The site on the macrolide export protein MacB mixes aromatic and aliphatic side chains with acidic and basic ones and with exposed loop backbone. A binder had to cover the nonpolar surface without leaving the neighbouring polar groups short of partners. All structures and outcomes described here were predicted by computation, and none was measured.

Target sequence: MSVADAYRSQDSSDNVAGTRPNATSIRNLQKHYVLKSETVKALRGVSFDVPEGDYVAIMGPSGSGKSTLLNLLGCLDKPTSGSLLLGNDDIAMMTDDQLAEIRSERIGFVFQSYNLIQQLTVVENIQVPLFYQGKLGGKEYQRAVTLASRVGLGDRLDHRPTQLSGGQQQRVAIARSLVNDPYFVLADEPTGNLDSVTTEEILSLFDELNAEGRTIILVTHEDEVAERAKRVVRLKDGLLHTDTLNDPARREAAKKRQALHAAEIAAQE

Starting nanobody: QVQLVETGGGLVQPGGSLRLSCTASGFTSSTSIRTWYRQAPGKQRELVAVIITAIGLTNYTDSVRGRFTISRDNTKNMVYLQMNSLKPEDTAVYYCNVDYSDSWGQGTQVTVSS

Computed backbone of the complex, before any changes:
Amino acid sequence: MSVADAYRSQDSSDNVAGTRPNATSIRNLQKHYVLKSETVKALRGVSFDVPEGDYVAIMGPSGSGKSTLLNLLGCLDKPTSGSLLLGNDDIAMMTDDQLAEIRSERIGFVFQSYNLIQQLTVVENIQVPLFYQGKLGGKEYQRAVTLASRVGLGDRLDHRPTQLSGGQQQRVAIARSLVNDPYFVLADEPTGNLDSVTTEEILSLFDELNAEGRTIILVTHEDEVAERAKRVVRLKDGLLHTDTLNDPARREAAKKRQALHAAEIAAQE
Amino acid sequence: QVQLVETGGGLVQPGGSLRLSCTASGFTSSTSIRTWYRQAPGKQRELVAVIITAIGLTNYTDSVRGRFTISRDNTKNMVYLQMNSLKPEDTAVYYCNVDYSDSWGQGTQVTVSS
């Protein structure tokens, strides 16, 4: 059955889950750190898939393996054993040079602290990934301009981070994460520095991007953020504890409740 | 109105060097993305080099990498192209640009004699 046929079947009929191609696929993923007197098993065999278009929140307490999983998904480290596929490529089999290439080309990062270059404008910050890939033409510049507009900053292309609110800085970071058309956006506590009103704005942007087909994987400790995802993956002691779907009605209820709360706060200010 | 003036072209033997200069005026930002393009007779204009002037980050098309160097002087709002190890195929009119605009100067002719 073709990928197109799988999508038609998923949209129209039954409970056949996972028929879309995977943005990433994880099988028996283990990560061990060998210390002087012991081995720390940060991940002990985690398995799950992220289909294209999914929206996954990864949660768990300190020591659960959450940060280790983030590093592996971000190609910042290699697994000890098991497999982690990005598209069709297993990062466990990659050289360091191949990892760096995949990381720069196919993973869109969003950081809690934005990681914008302070001397660069909005459009220049969004272009940086294209620039490093040698995609230097006017068409690539226009792609960055289009993304700036898509995140609500079309009138601020020549502004620098010091002229932007935290929410606006995060919108620049989100646009930057999309500019290379990544397999997925990987977000590390993307609303952790934001108040409730600004948090709602950023979560609404993620909702819109996901509705348009973008794959989003975010790491958070905030239940508010997890309620917006299509599913929640919880880790405990280096293992997958639960993998729970947030059905569409539950997600819609969370969106409405959070939007109302944000509106109440905005009205008091 | 962006106004661009390219200078420094000339006739040079293969293996020689030239330094092009680009003066830009008529825009309000001291920071910009500055580029060099070239156009040989009967060919399309092609990108040669790029610099993000605020941080000095540069990149080049493969045909000139290692031979050409783009640089800037932000106090004079100038951008330069140092061209070393010149080859006959580098013969072209060279143009600079600001922020991928549709504004172009007259260019400067570089001729590498065989």

Residues are numbered sequentially along each chain, not by an antibody scheme. In the starting model, the binder's CDR2 lay across target Q119, L120, F131, Y132 and L136. Binder I33 in CDR1 met target E124 and Y141, and binder Y100 in CDR3 lay along the target's L136–G138 loop. Each round was compared with the baseline, the best design up to that point.

## Round 1

S29F, L57A and Y100F together gave a large predicted loss, and the complex could not be placed reliably. Binder S29 in CDR1 had made no steady contact, whereas L57 in CDR2 had covered target F131 and Y132, and Y100 had hydrogen-bonded to the target's L136 backbone. Lost nonpolar bulk or the missing hydroxyl might have been responsible.

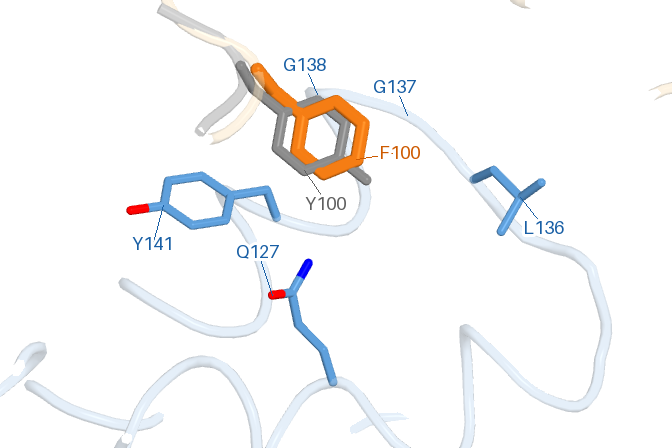
Y100F beside target Q127, L136–G138 and Y141, with the old side chain gray, the new one orange and the target's residues blue. These views use one predicted model apiece and draw its polar contacts as dashes; the text counts only contacts that most of the models share.

## Round 2

With S32L and V50I, the design ranked far lower and had no dependable binding geometry. Binder S32 in CDR1 had only grazed target E124, while V50 in CDR2 had rested against target F131 and L136. Leucine may have suited the acidic neighbour poorly, or isoleucine may have crowded its site.

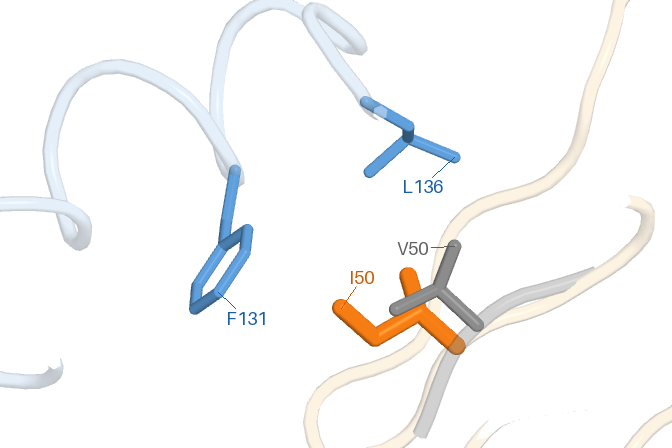
V50I with target F131 and L136.

## Round 3

L57H alone was strongly disfavored by the calculation. The binder's leucine had lain against the rings of target F131 and Y132, and with histidine no reliable complex emerged. A polar imidazole was probably a poor cover for this aromatic patch.

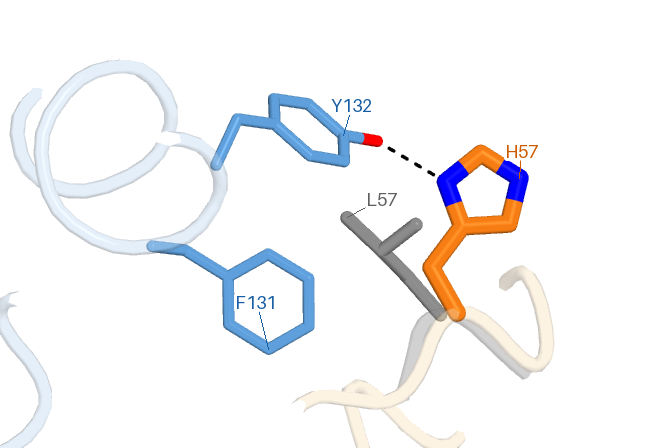
L57H with target F131 and Y132.

## Round 4

The combination of I33T, L57I and Y100D came out far behind in the prediction, its position on the target uncertain. It shortened the binder side chain facing target E124 and Y141, reshaped the one at F131 and Y132, and replaced the ring along L136–G138 with a carboxylate. Their effects could not be separated.

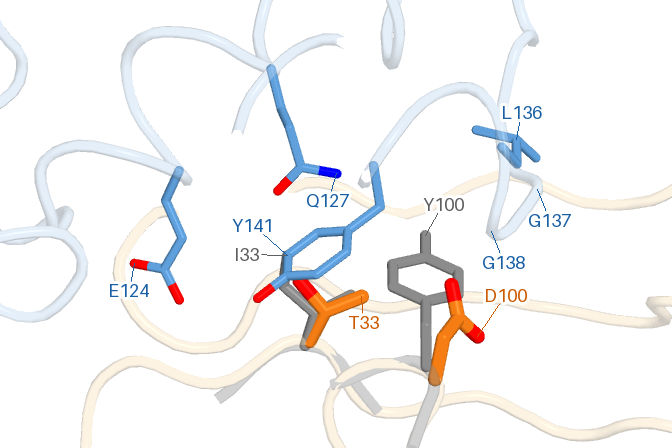
Y100D and I33T, overlaid on the earlier design's pose, with target E124, Q127, L136–G138 and Y141.

## Round 5

S32N and I52L produced a predicted gain and were carried forward. Binder N32 brushed target E124 as serine had, and L52 in CDR2 met target F131 as isoleucine had. These unchanged contacts did not explain the improvement.

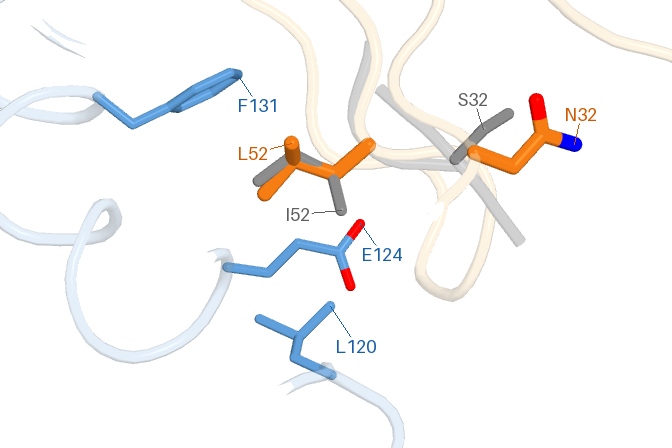
I52L and S32N with target L120, E124 and F131.

## Round 6

L52F, A54T and Y100H ranked far below the new baseline, leaving the binding mode unresolved. Binder L52 had contacted target F131, and A54 in CDR2 had skimmed Q119 and L120, so larger residues may have crowded either spot. Histidine might also have failed to reproduce the hydrogen bonds from binder Y100 to target Q127 and the L136 backbone.

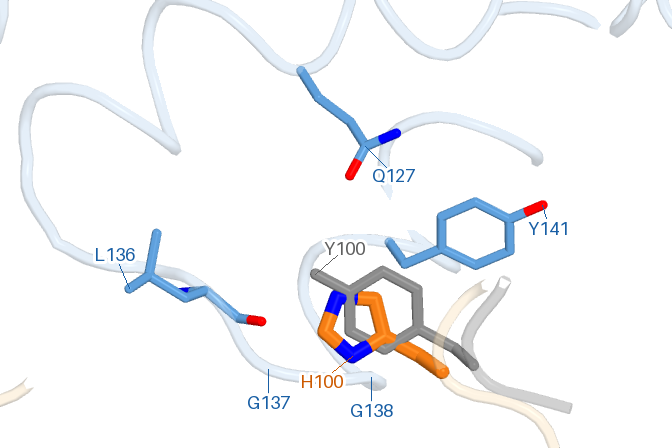
Y100H with target Q127, L136–G138 and Y141.

## Round 7

The calculation favored S30K, I33V and D99G, and this variant became the baseline. In CDR1, binder K30 gave up serine's hydrogen bond to the target's D158 backbone and approached the like-charged R160, while V33 kept target E124 but left Y141. In CDR3, G99 lost a faint contact with target Y141, and binder N59 in CDR2 no longer lay closely against F131.

New hydrogen bonds appeared, however, from binder T31 and the N32 backbone to target E124, and from N32 to the target's Q119 backbone. A better-seated CDR1 plausibly outweighed the losses, though no single substitution could be credited.

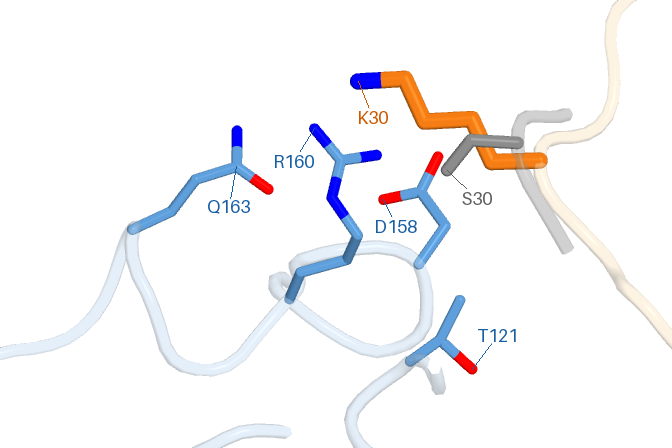
S30K with target T121, D158, R160 and Q163.

## Round 8

A large predicted loss followed I55Y and Y100S, and no trustworthy complex was obtained. Binder I55 in CDR2 had fitted against target I117, Q119 and L120, where tyrosine may have been too bulky. Serine at 100 was probably too short to span the target's L136–G138 loop and Y141.

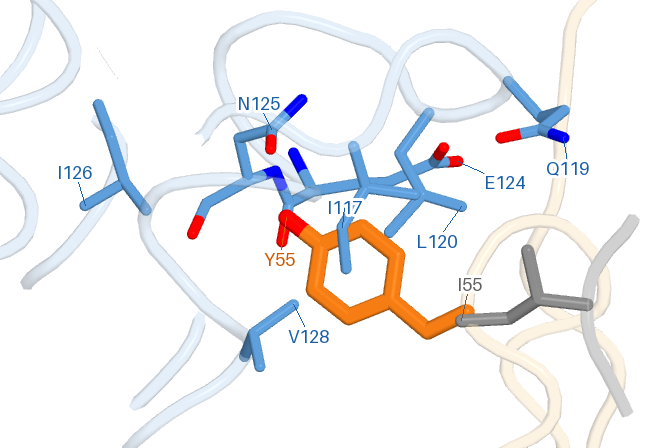
I55Y, overlaid on the earlier design's pose, with target I117, Q119, L120 and E124.

## Round 9

On its own, V33P ranked far lower. Binder V33 had rested against target E124, whereas the proline variant could not be positioned with confidence. Proline lacks a backbone NH and restricts the chain, so it may have distorted the stretch of CDR1 that bonded to E124.

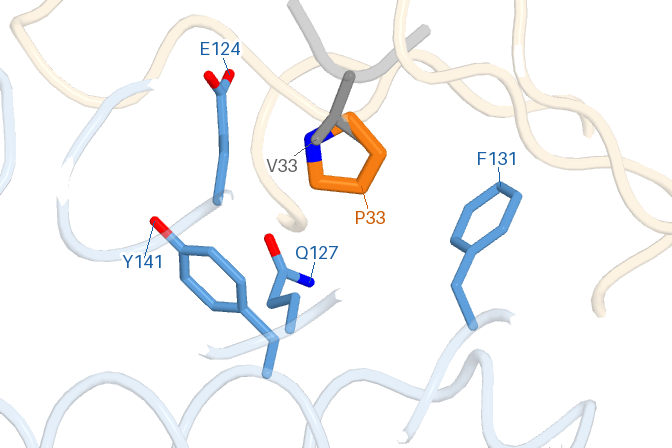
V33P with target E124, Q127, F131 and Y141.

## Round 10

K30S, N32S and L52I, all reversions to starting residues, came out behind in the prediction. Binder S30 removed the like-charge pairing and hydrogen-bonded to target R160 and the D158 backbone. S32 kept its bonds to target E124 but lost the Q119 backbone bond and the L120 contact, and I52 retained F131 but also lost L120. This suggested that engaging Q119 and L120 mattered more than the bonds gained at position 30.

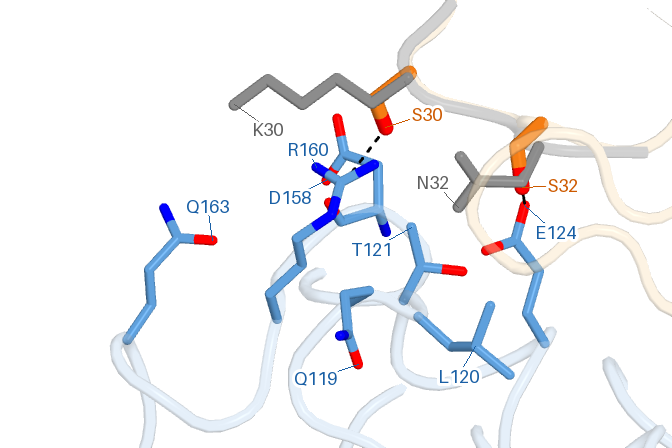
N32S and K30S with target Q119, L120, E124, D158 and R160.

## Round 11

The calculation strongly disfavored N32F, L57Y and Y100A, and gave no settled arrangement of the chains. Phenylalanine could not supply the side-chain hydrogen bonds of binder N32 near target Q119 and E124. Tyrosine brought a hydroxyl to where L57 had met target Y132, and alanine removed the ring along L136–G138. Any of these might have contributed.

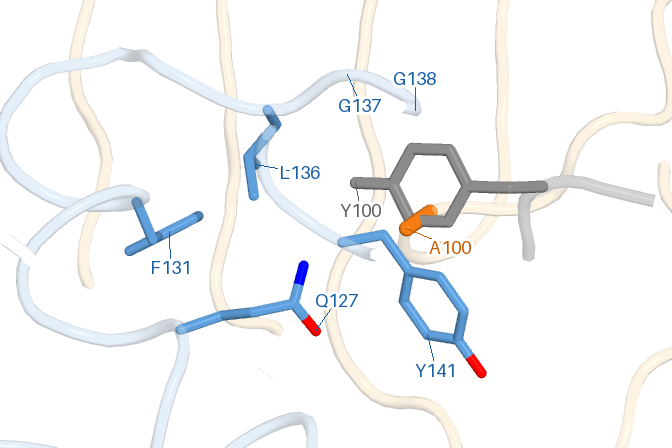
Y100A with target Q127, F131, L136–G138 and Y141.

## Round 12

A54V and N59S, both in CDR2, gave a large predicted loss. Binder V54 pressed on target Q119, which alanine had only skimmed, and S59 preserved asparagine's hydrogen bond to the F131 backbone and its L136 contact. Elsewhere, binder L52 gained target E124 and Y100 lost G138. These small shifts did not account for so large a drop.

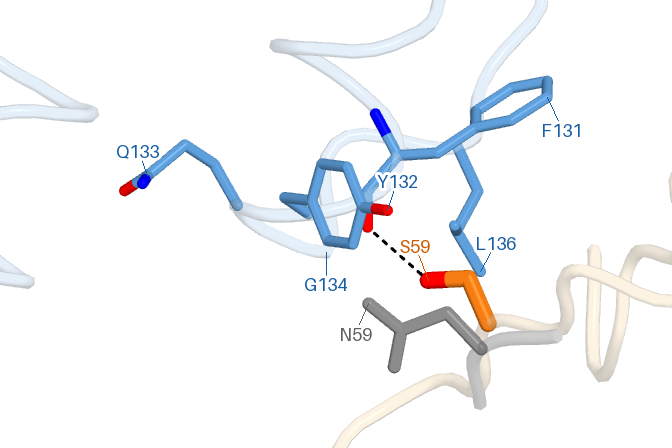
N59S with target F131–G134 and L136.

## Round 13

N32D with L57K fell far behind in the prediction and yielded no credible complex. Aspartate removed the amide donor of binder N32 and put a negative charge beside target E124. Lysine put a charge where leucine had covered target Y132. Either mismatch could have been costly.

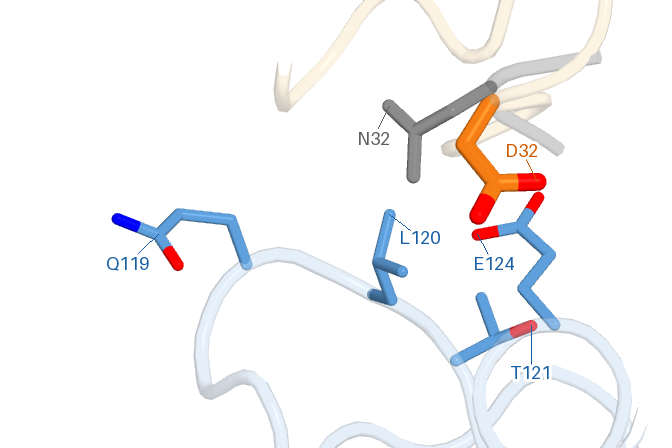
N32D, overlaid on the earlier design's pose, with target Q119–T121 and E124.

## Round 14

The variant carrying K30N, N32W and L57F ranked far lower, and its placement was unreliable. Asparagine removed the binder's positive charge near target R160, and phenylalanine enlarged the side chain facing target Y132. Tryptophan replaced the compact amide that had bonded to target Q119 and E124, and may not have fitted there.

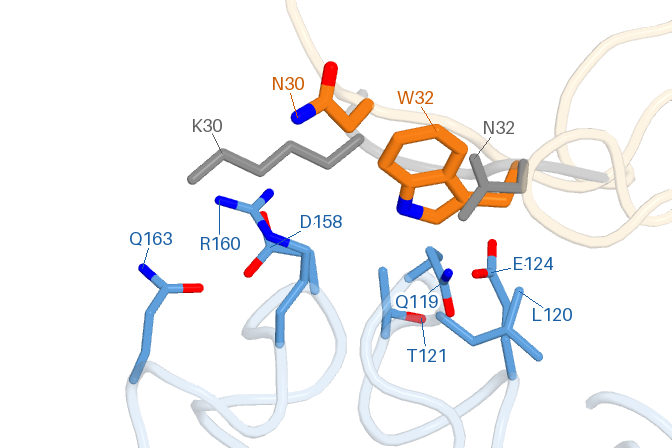
N32W and K30N, overlaid on the earlier design's pose, with target Q119, L120, E124, D158 and R160.

## Round 15

L57F by itself came out ahead in the prediction and was kept. In the baseline, binder L57 had reached only target Y132, whereas F57 engaged both F131 and Y132, although binder I55 lost target I117. Since histidine had fared badly here, the benefit probably came from a large nonpolar face, not merely from a ring. The result also pointed to K30N, N32W or both as the source of the preceding loss.

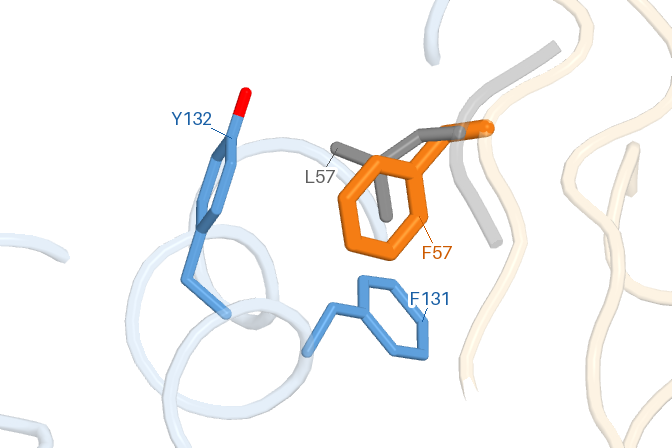
L57F with target F131 and Y132.

## Round 16

S29Y, L52F and I55F were strongly disfavored by the calculation, with no well-defined complex. Binder S29 had lightly touched target D158, L52 had bridged L120 and F131, and I55 had met Q119 and L120. The added rings may have overfilled these positions, consistent with rounds 6 and 8, although none was tested alone.

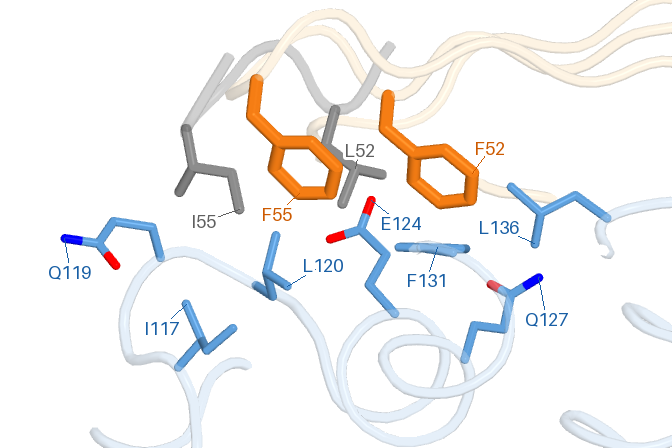
L52F and I55F with target I117, Q119, L120, E124, Q127, F131 and L136.

## The resulting design

The best design, from round 15, carried S30K, S32N, I33V, I52L, L57F and D99G. It ranked far higher than the starting nanobody, and its interface was predicted with confidence.

Final sequence: QVQLVETGGGLVQPGGSLRLSCTASGFTSKTNVRTWYRQAPGKQRELVAVILTAIGFTNYTDSVRGRFTISRDNTKNMVYLQMNSLKPEDTAVYYCNVGYSDSWGQGTQVTVSS

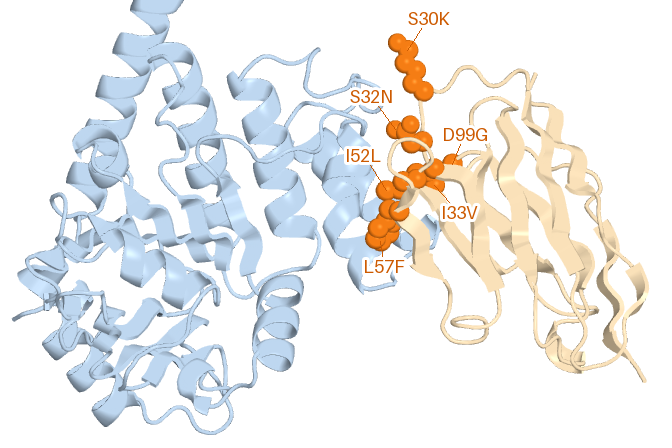
The final complex, with the target pale blue, the binder pale orange and the side chains that differ from the start as orange spheres.

## What the target wants

The predictions favored nonpolar cover for target L120, F131, Y132 and L136, supplied by binder framework L47 and by V50, L52, I55 and F57 in CDR2. Phenylalanine suited position 57, where histidine was disfavored, while aliphatic residues were preferred at 52 and 55. Around target E124 and the Q119 backbone, the calculation favored compact, neutral hydrogen-bonding residues, T31 and N32, followed by V33. Binder K30 ended against target D158, but its own contribution was never isolated.

Binder N59 and Y100 bonded to the target's backbone at F131 and L136, respectively, and the Y100 ring lay along L136–G138 and Y141. Every variant that replaced either residue ranked far lower, though always with other substitutions present. The predictions argued against proline at 33 and, less directly because the substitutions came in groups, against bulky or acidic residues at 32, rings at 52 and 55, and larger side chains at 54.